# Nanobody recognition of a charged helical surface on uroporphyrin-III C-methyltransferase

A surface that mixes acidic, basic and nonpolar side chains poses a chemical problem: a binder must cover the nonpolar groups without leaving nearby charges stripped of water and unpaired. The site examined here, formed largely by helices of uroporphyrin-III C-methyltransferase, was of this kind, and the binder was a 124-residue nanobody. All structures and binding effects, however plausible, were computed rather than measured.

Target sequence: MTVRCVKVHDLLHGDAGAGGASVLVDRLWPRGVKKEDLPHDEWLKDVAPSPELRTWFDHDAEKFGEFAKRYRQELDEGNDDVEKLERLAENGDVTLLYAAKDREINHAVVLADWLEKK

Starting nanobody: EVQLVESGGGLVQPGGSLRLSCAASGFDFSNYYMSWVRQAPGKGLEWIGRIDGDGSISYNPSLESLVTISRDNSKNTLYLQMNSLRAEDTATYYCARGFLGYGVDLSRGSGGVWGQGTTVTVSS

The two are predicted to dock like this:
């Protein structure tokens, strides 16, 4: 299986394509995006970092190392959405869709790495 | 200013070994995934592997037996050790900041921080 991260903006502009099962992994629907305009197979809100972790992190690059450790702990604890995502990844390729502005410092890259190492 | 500078390329005989370095500046190196990518003459980009801030590595499966990625966060430096080099390993080798993977993020040309590359030539 292959796990990829695709920014929603890049998908909507035709700058990137989704392969396999496409999954939106943000807790909230992307601001300014109509639901009819975003092709996706699943929206798995509970794979996203907890609201508490997200608020603490606040996109601070200096906190990313610690953010990734705490987020992996949340993923290891699991929930229904994490289990669904694991099954999708076991059965084929998965594209993780995310809205965060920074393509290098975001939860989607941590999630992709976590999935690949399962 | 964010910069990545590769070094250590050159001419090496088949069967030889080479270690490439990538000096990083202008950002908090230890908090970023770092990746190695190469491009053989006339070919597309080929992802080699990536390493997280804590040293955990993912490799391109086809290259895993030939390469070792490491980082020294105290020196802001990324390394690529290559062994048992063959003529087909002749390429320009790039370090890149961020999470790159097989078959996806390599086709963009821009949108990330890349070094200028260092050339490795494997020839008798």
């Amino acid at each position: 299986m292959t796990v990829r991260c695709v920014k929603v903006h890049d998908l909507l502009h035709g700058d990137a394509g989704a392969g396999g099962a496409s999954v939106l992994v943000d807790r909230l629907w992307p601001r300014g995006v109509k639901k009819e305009d975003l092709p996706h197979d699943e929206w798995l809100k509970d794979v996203a970092p907890s609201p508490e972790l997200r608020t603490w992190f606040d996109h601070d690059a200096e906190k990313f190392g610690e953010f990734a450790k705490r987020y992996r702990q949340e993923l290891d604890e699991g929930n229904d959405d994490v289990e669904k995502l694991e099954r999708l990844a076991e059965n084929g390729d998965v594209t993780l869709l995310y809205a965060a502005k920074d393509r290098e410092i975001n939860h989607a890259v941590v999630l992709a790495d976590w999935l690949e190492k399962k | 200013e964010v910069q990545l500078v590769e070094s250590g390329g050159g001419l090496v005989q088949p069967g030889g070994s080479l270690r490439l370095s990538c000096a990083a500046s202008g950002f908090d190196f230890s908090n970023y995934y770092m990746s190695w990518v190469r491009q053989a003459p006339g070919k597309g980009l080929e992802w080699i592997g990536r390493i997280d801030g804590d040293g955990s590595i993912s490799y391109n499966p086809s290259l895993e037996s030939l390469v070792t990625i490491s980082r020294d966060n105290s020196k802001n430096t990324l390394y690529l050790q290559m062994n048992s080099l063959r003529a087909e390993d002749t390429a320009t080798y790039y370090c890149a900041r961020g999470f790159l993977g097989y078959g996806v993020d390599l086709s963009r040309g821009s949108g990330g921080v890349w070094g200028q590359g260092t050339t490795v030539t494997v020839s008798s």

Residues were numbered sequentially along each chain, not by an antibody convention. In the starting model, all three binding loops (CDR1 to CDR3) reached the target. The binder's Tyr33 and Phe99 lay against target Val109 and its neighbors, while its Arg50, Asp52 and Arg97 formed salt bridges. This design served as the first running best.

## The CDR3 edge and the helix bearing target Asp113

The G112S candidate was built from the running best and was predicted to bind neither more strongly nor more weakly. Like the glycine, the binder's new serine only grazed target Glu104. A hydrogen bond appeared elsewhere, between binder Ser58 and target Asp113, without evident benefit, and the mutation was not kept.

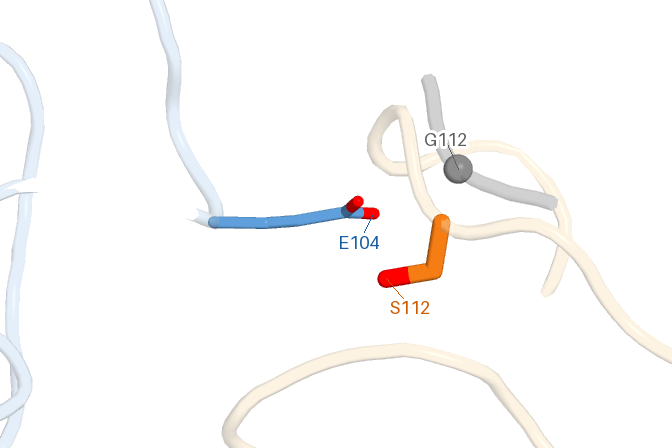
G112S beside target Glu104, with the old side chain in gray, the new one in orange and target residues in blue. Throughout, dashed lines are the polar contacts of just the one model drawn; a bond that most other predictions lack is treated as absent in the text.

What R50K/S58N did was sharply reduce predicted binding. In CDR2, Arg50 had formed salt bridges with target Asp113 and Glu116, while Ser58 had only brushed those residues and Lys117. The candidate could not be placed reliably on the target. Lysine keeps the charge but may not span two carboxylates as arginine's broad guanidinium group can, although the two mutations were not separated.

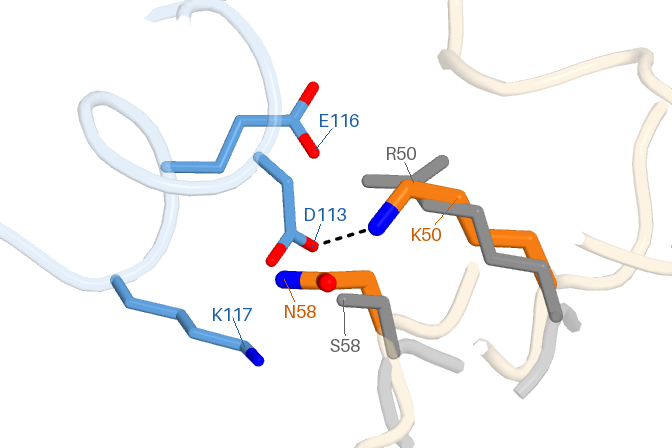
R50K/S58N near target Asp113, Glu116 and Lys117.

For modelled binding, Y33K was highly detrimental. The CDR1 tyrosine had rested against target Phe64, Val109 and Asp113 and hydrogen-bonded to the last. With lysine, no credible complex emerged. A flexible cation probably could not replace the ring's nonpolar surface, even with an acid nearby.

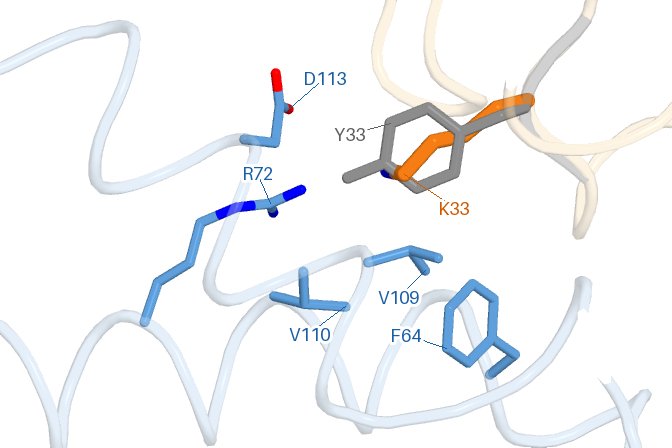
Y33K laid onto the earlier design's pose, among target Phe64, Arg72, Val109, Val110 and Asp113.

## The charged rim at target Glu62, Arg72 and Glu104

Built from the starting design, D28T/D54E was predicted to be by far the stronger binder and became the running best. Binder Asp28 had scarcely reached target Glu62, whereas Thr28 packed against it and formed a hydrogen bond. Binder residue 54 traded a marginal contact with target Lys69 for marginal ones with Gly65 and Arg72, and binder Asn31 lost its hydrogen bond to the Gly65 backbone. Relief of repulsion near Glu62 and a longer acid near the basic residues were both plausible contributors.

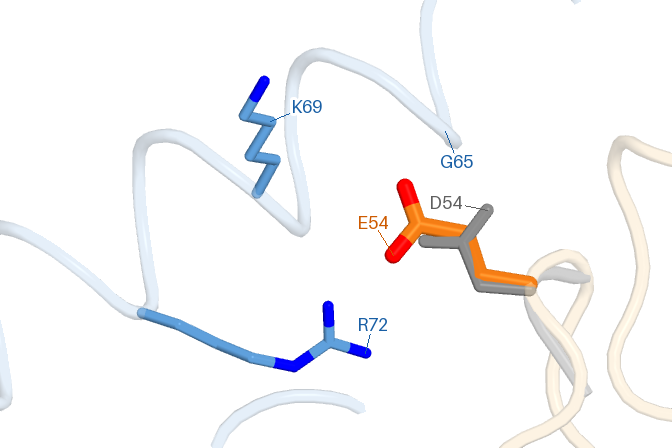
D54E near target Gly65, Lys69 and Arg72.

The computed effect of R97L/D105A was to reduce binding greatly. In CDR3, Leu97 kept only a faint contact with target Glu104, where Arg97 had made a salt bridge. Binder residue 105 had no consistent target contact in either form. The lost ion pair was the more visible explanation, though an effect of D105A on loop shape remained possible. A new hydrogen bond from binder Tyr33 to target Arg72 did not compensate.

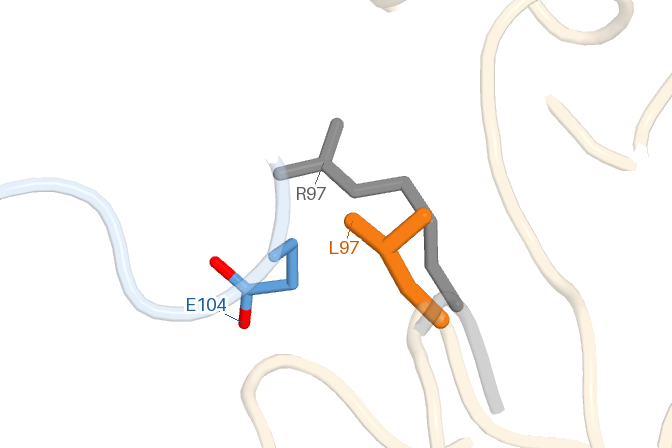
R97L opposite target Glu104.

## The helical face from target Val109 to Lys117

For predicted binding, R50M/F99Y was severely detrimental. Methionine removed the charge that had paired with target Asp113 and Glu116, and tyrosine added a hydroxyl to the ring that had covered target Val109, Ala112 and Asp113. No dependable binding geometry was found, and the loss could not be assigned to either mutation.

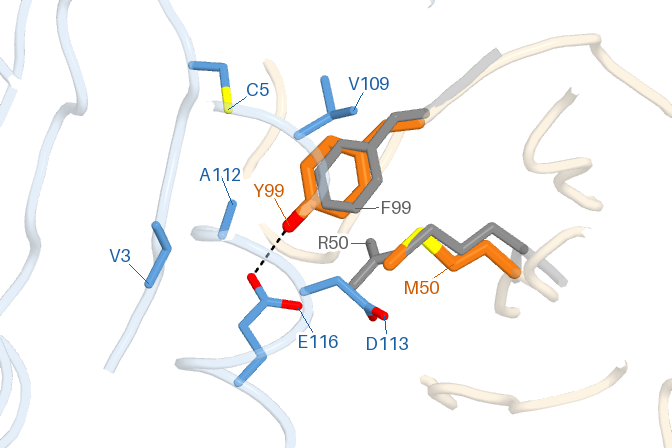
R50M/F99Y with target residues including Val109, Ala112, Asp113 and Glu116.

The S58L candidate, made from the running best, was the stronger binder in the model and was carried forward. Serine had hardly engaged the helix, but leucine lay against target Glu116 and Lys117, and the backbone of binder Ser56 gained a hydrogen bond to Lys117. Glutamate and lysine have hydrocarbon stems beneath their charged tips, which likely gave leucine a surface to cover.

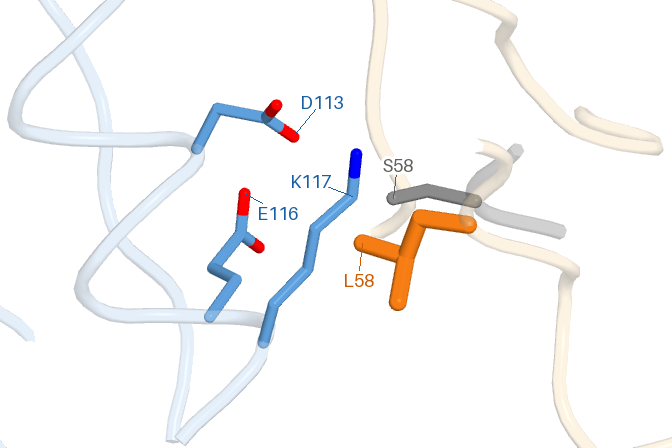
S58L beside target Asp113, Glu116 and Lys117.

What Y32H/F99R did was cut expected binding steeply. Binder Tyr32 had leaned on target Glu104 and Ile105, and binder Phe99 on the patch around target Val109 and Ala112. The mutant had no trustworthy docked structure. A charge over that nonpolar patch may have been costly, as may the smaller, more polar ring at position 32.

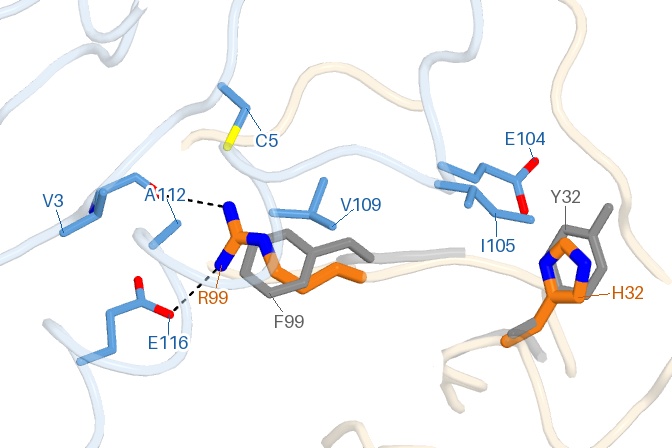
Y32H/F99R with target residues including Glu104, Ile105, Val109, Ala112 and Glu116.

L58N/F99Y was predicted to be strongly detrimental to binding. It gave up the leucine that had covered target Glu116 and Lys117 and again altered the ring over target Val109 and Ala112. The binder's placement became uncertain, so no new contacts could be read. Added polarity at two packing positions was a reasonable explanation.

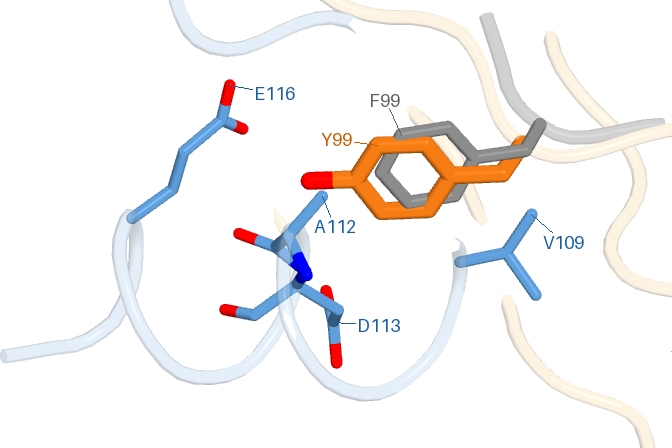
The F99Y mutation of L58N/F99Y, near target Val109, Ala112, Asp113 and Glu116.

The S56E/F99I candidate was derived from the same running best and was computed to be much the weaker binder. Binder Ser56 had hydrogen-bonded to target Lys117 through both side chain and backbone, and binder Phe99 had presented a flat ring to the helix. Glutamate might in principle pair with lysine, but no reliable complex was obtained. Losing the serine hydroxyl, replacing the ring with a branched side chain, or both could have been responsible.

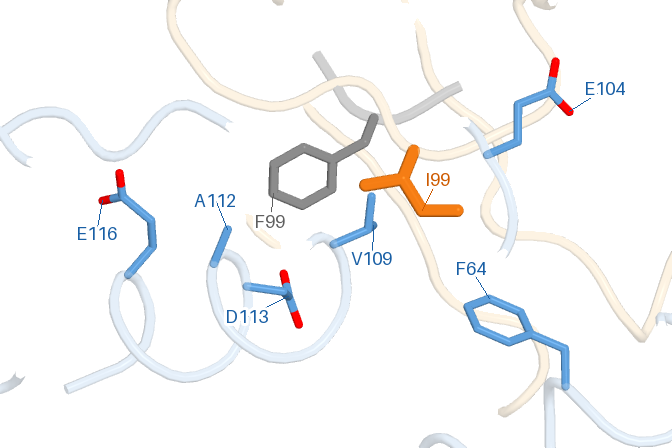
F99I with target residues including Phe64, Val109, Ala112 and Asp113.

On its own, F99Y reduced predicted binding. The binder's tyrosine preserved the packing with target Val109, Ala112 and Asp113 and even added a hydrogen bond to Glu116, so the contacts alone did not explain the decline. The new bond may not have repaid the cost of removing water from the hydroxyl. The loss was smaller than in either double mutant containing F99Y, suggesting that R50M and L58N had done harm of their own.

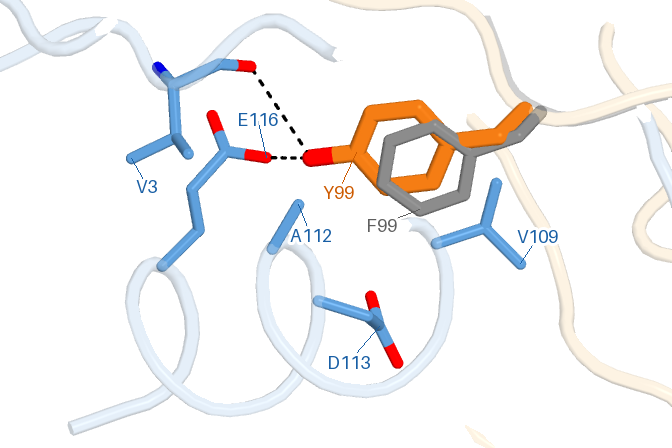
F99Y alone, among target Val3, Val109, Ala112, Asp113 and Glu116.

## The target's N-terminal strand

For computed binding, G103E was neutral. The CDR3 glycine had only skirted target Thr2 and Arg4, whereas glutamate packed against Arg4 and formed a salt bridge with it. Binder Tyr102 also settled against Thr2. An ion pair at the edge of an interface competes with water, which may explain why these contacts brought no clear gain. The mutation was not retained.

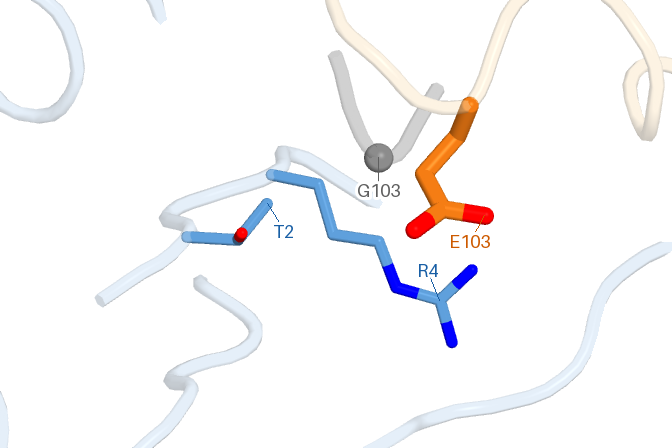
G103E near target Thr2 and Arg4, with the old binder laid onto the new pose.

## The CDR1 and CDR2 contacts

Built on the running best, still D28T/D54E/S58L, the Y32F/D52N candidate was predicted to be a far weaker binder. Binder Tyr32 had contacted target Glu104 and Ile105, and binder Asp52 had sat close to the like charge of target Asp113. Although the mutations kept the ring and removed that apparent repulsion, no convincing bound arrangement resulted. The earlier contacts did not account for this loss.

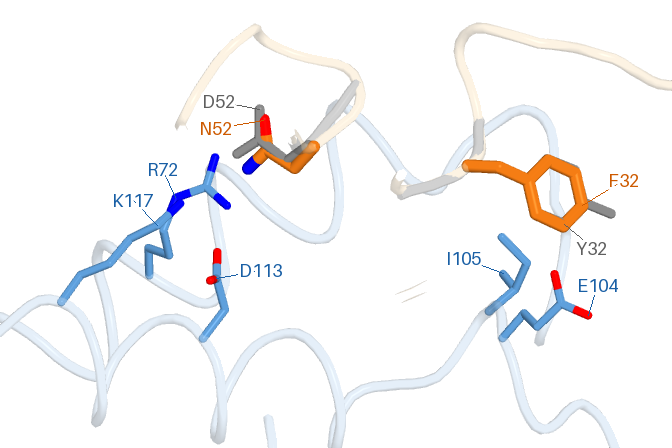
Y32F/D52N laid onto the earlier design's pose, with target Arg72, Glu104, Ile105, Asp113 and Lys117.

What T28H/G53L did was boost modelled binding, and it became the running best. Binder Gly53 had made no lasting contact, but Leu53 packed against target Phe64, and binder Asp52 gained a salt bridge to target Lys117. His28 gave up threonine's hydrogen bond and packing with target Glu62, retaining only a light touch. The new CDR2 contacts seemed the likelier source of the gain, although neither mutation was tested alone.

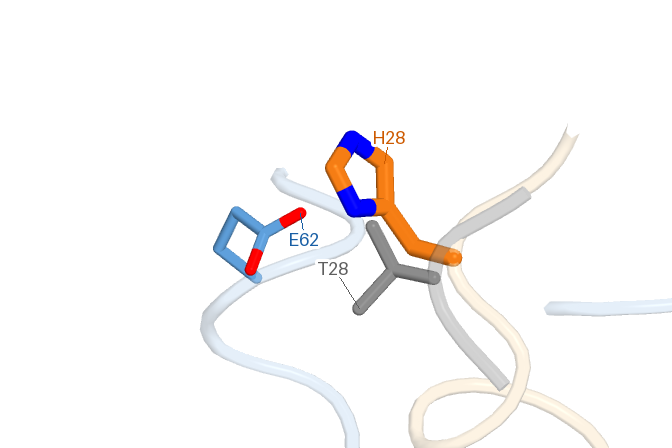
T28H beside target Glu62.

## The central patch and the CDR1 periphery

For expected binding, F99V was detrimental. Valine reached only target Val109, losing the ring's contacts with Ala112 and Asp113, and binder Tyr33 lost its hydrogen bond to Asp113. A new hydrogen bond from the backbone of binder Gly103 to target Arg4 did not make up the difference. Valine appeared too small to cover the patch.

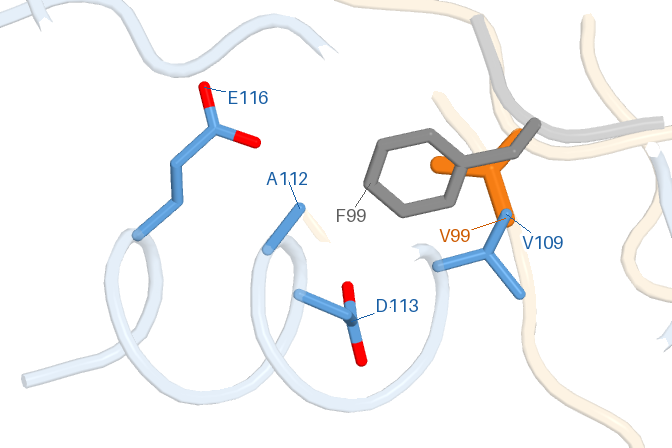
F99V near target Val109, Ala112, Asp113 and Glu116.

The H28A candidate was built from the running best and was predicted to be neither stronger nor weaker, so it was not adopted. Histidine and alanine both made only glancing contact with target Glu62. The imidazole ring therefore seemed to contribute little, consistent with Leu53 having supplied the earlier gain.

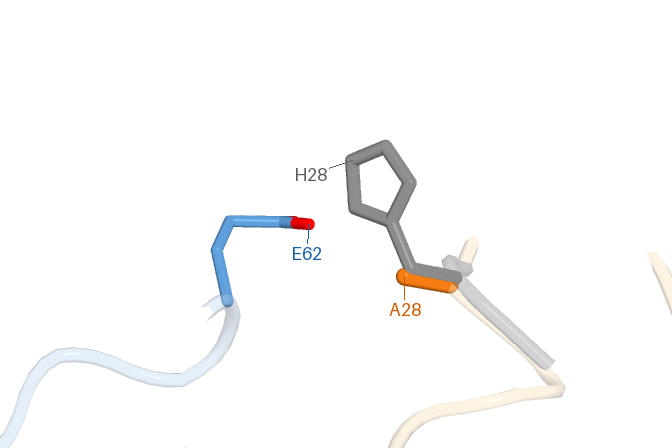
H28A beside target Glu62.

## The assembled interface

The best design overall carried D28H/G53L/D54E/S58L relative to the start and was predicted to bind far more strongly. In its confidently modelled interface, binder Glu54 formed salt bridges with target Lys69 and Arg72, and binder Asn31 hydrogen-bonded to target Glu62.

Final nanobody: EVQLVESGGGLVQPGGSLRLSCAASGFHFSNYYMSWVRQAPGKGLEWIGRIDLEGSILYNPSLESLVTISRDNSKNTLYLQMNSLRAEDTATYYCARGFLGYGVDLSRGSGGVWGQGTTVTVSS

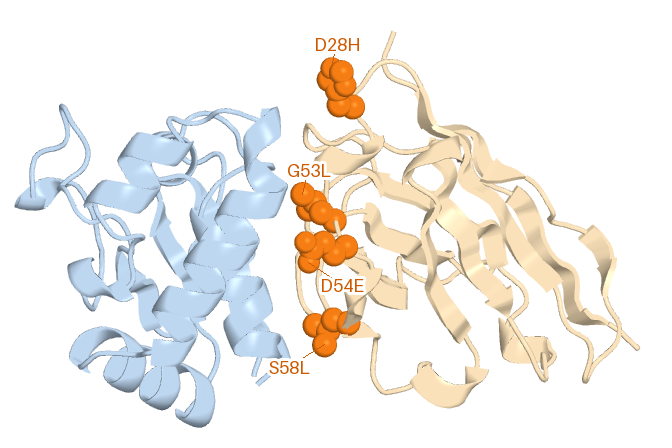
The whole final complex, with the target in pale blue, the binder in pale orange and the side chains that differ from the start as orange spheres.

The predictions favored an aromatic center, with binder Tyr33 over target Phe64, Val109 and Asp113, and binder Phe99 over target Val109 and Ala112. Around it they favored complementary charges: binder Arg50 toward target Asp113 and Glu116, binder Arg97 toward target Glu104, and binder acids at 52 and 54 toward target Lys117, Lys69 and Arg72. The evidence for these charges came from paired mutations. Leucine suited binder position 58, against target Glu116 and Lys117, and probably position 53, against target Phe64. Binder Tyr32 and Ser56, which supplied packing and hydrogen bonding respectively, were best left in place, though each was changed only alongside another residue.

The predictions disfavored lysine at binder position 33 and every candidate that replaced Phe99, whether with a smaller, charged or hydroxyl-bearing side chain. They also argued against treating conservative-looking pairs such as R50K/S58N and Y32F/D52N as safe. Single mutations at the binder's peripheral positions 28, 103 and 112 made little difference, even when one added a salt bridge. The favored designs preserved the aromatic center and its neighboring ion pairs and extended nonpolar packing beside them.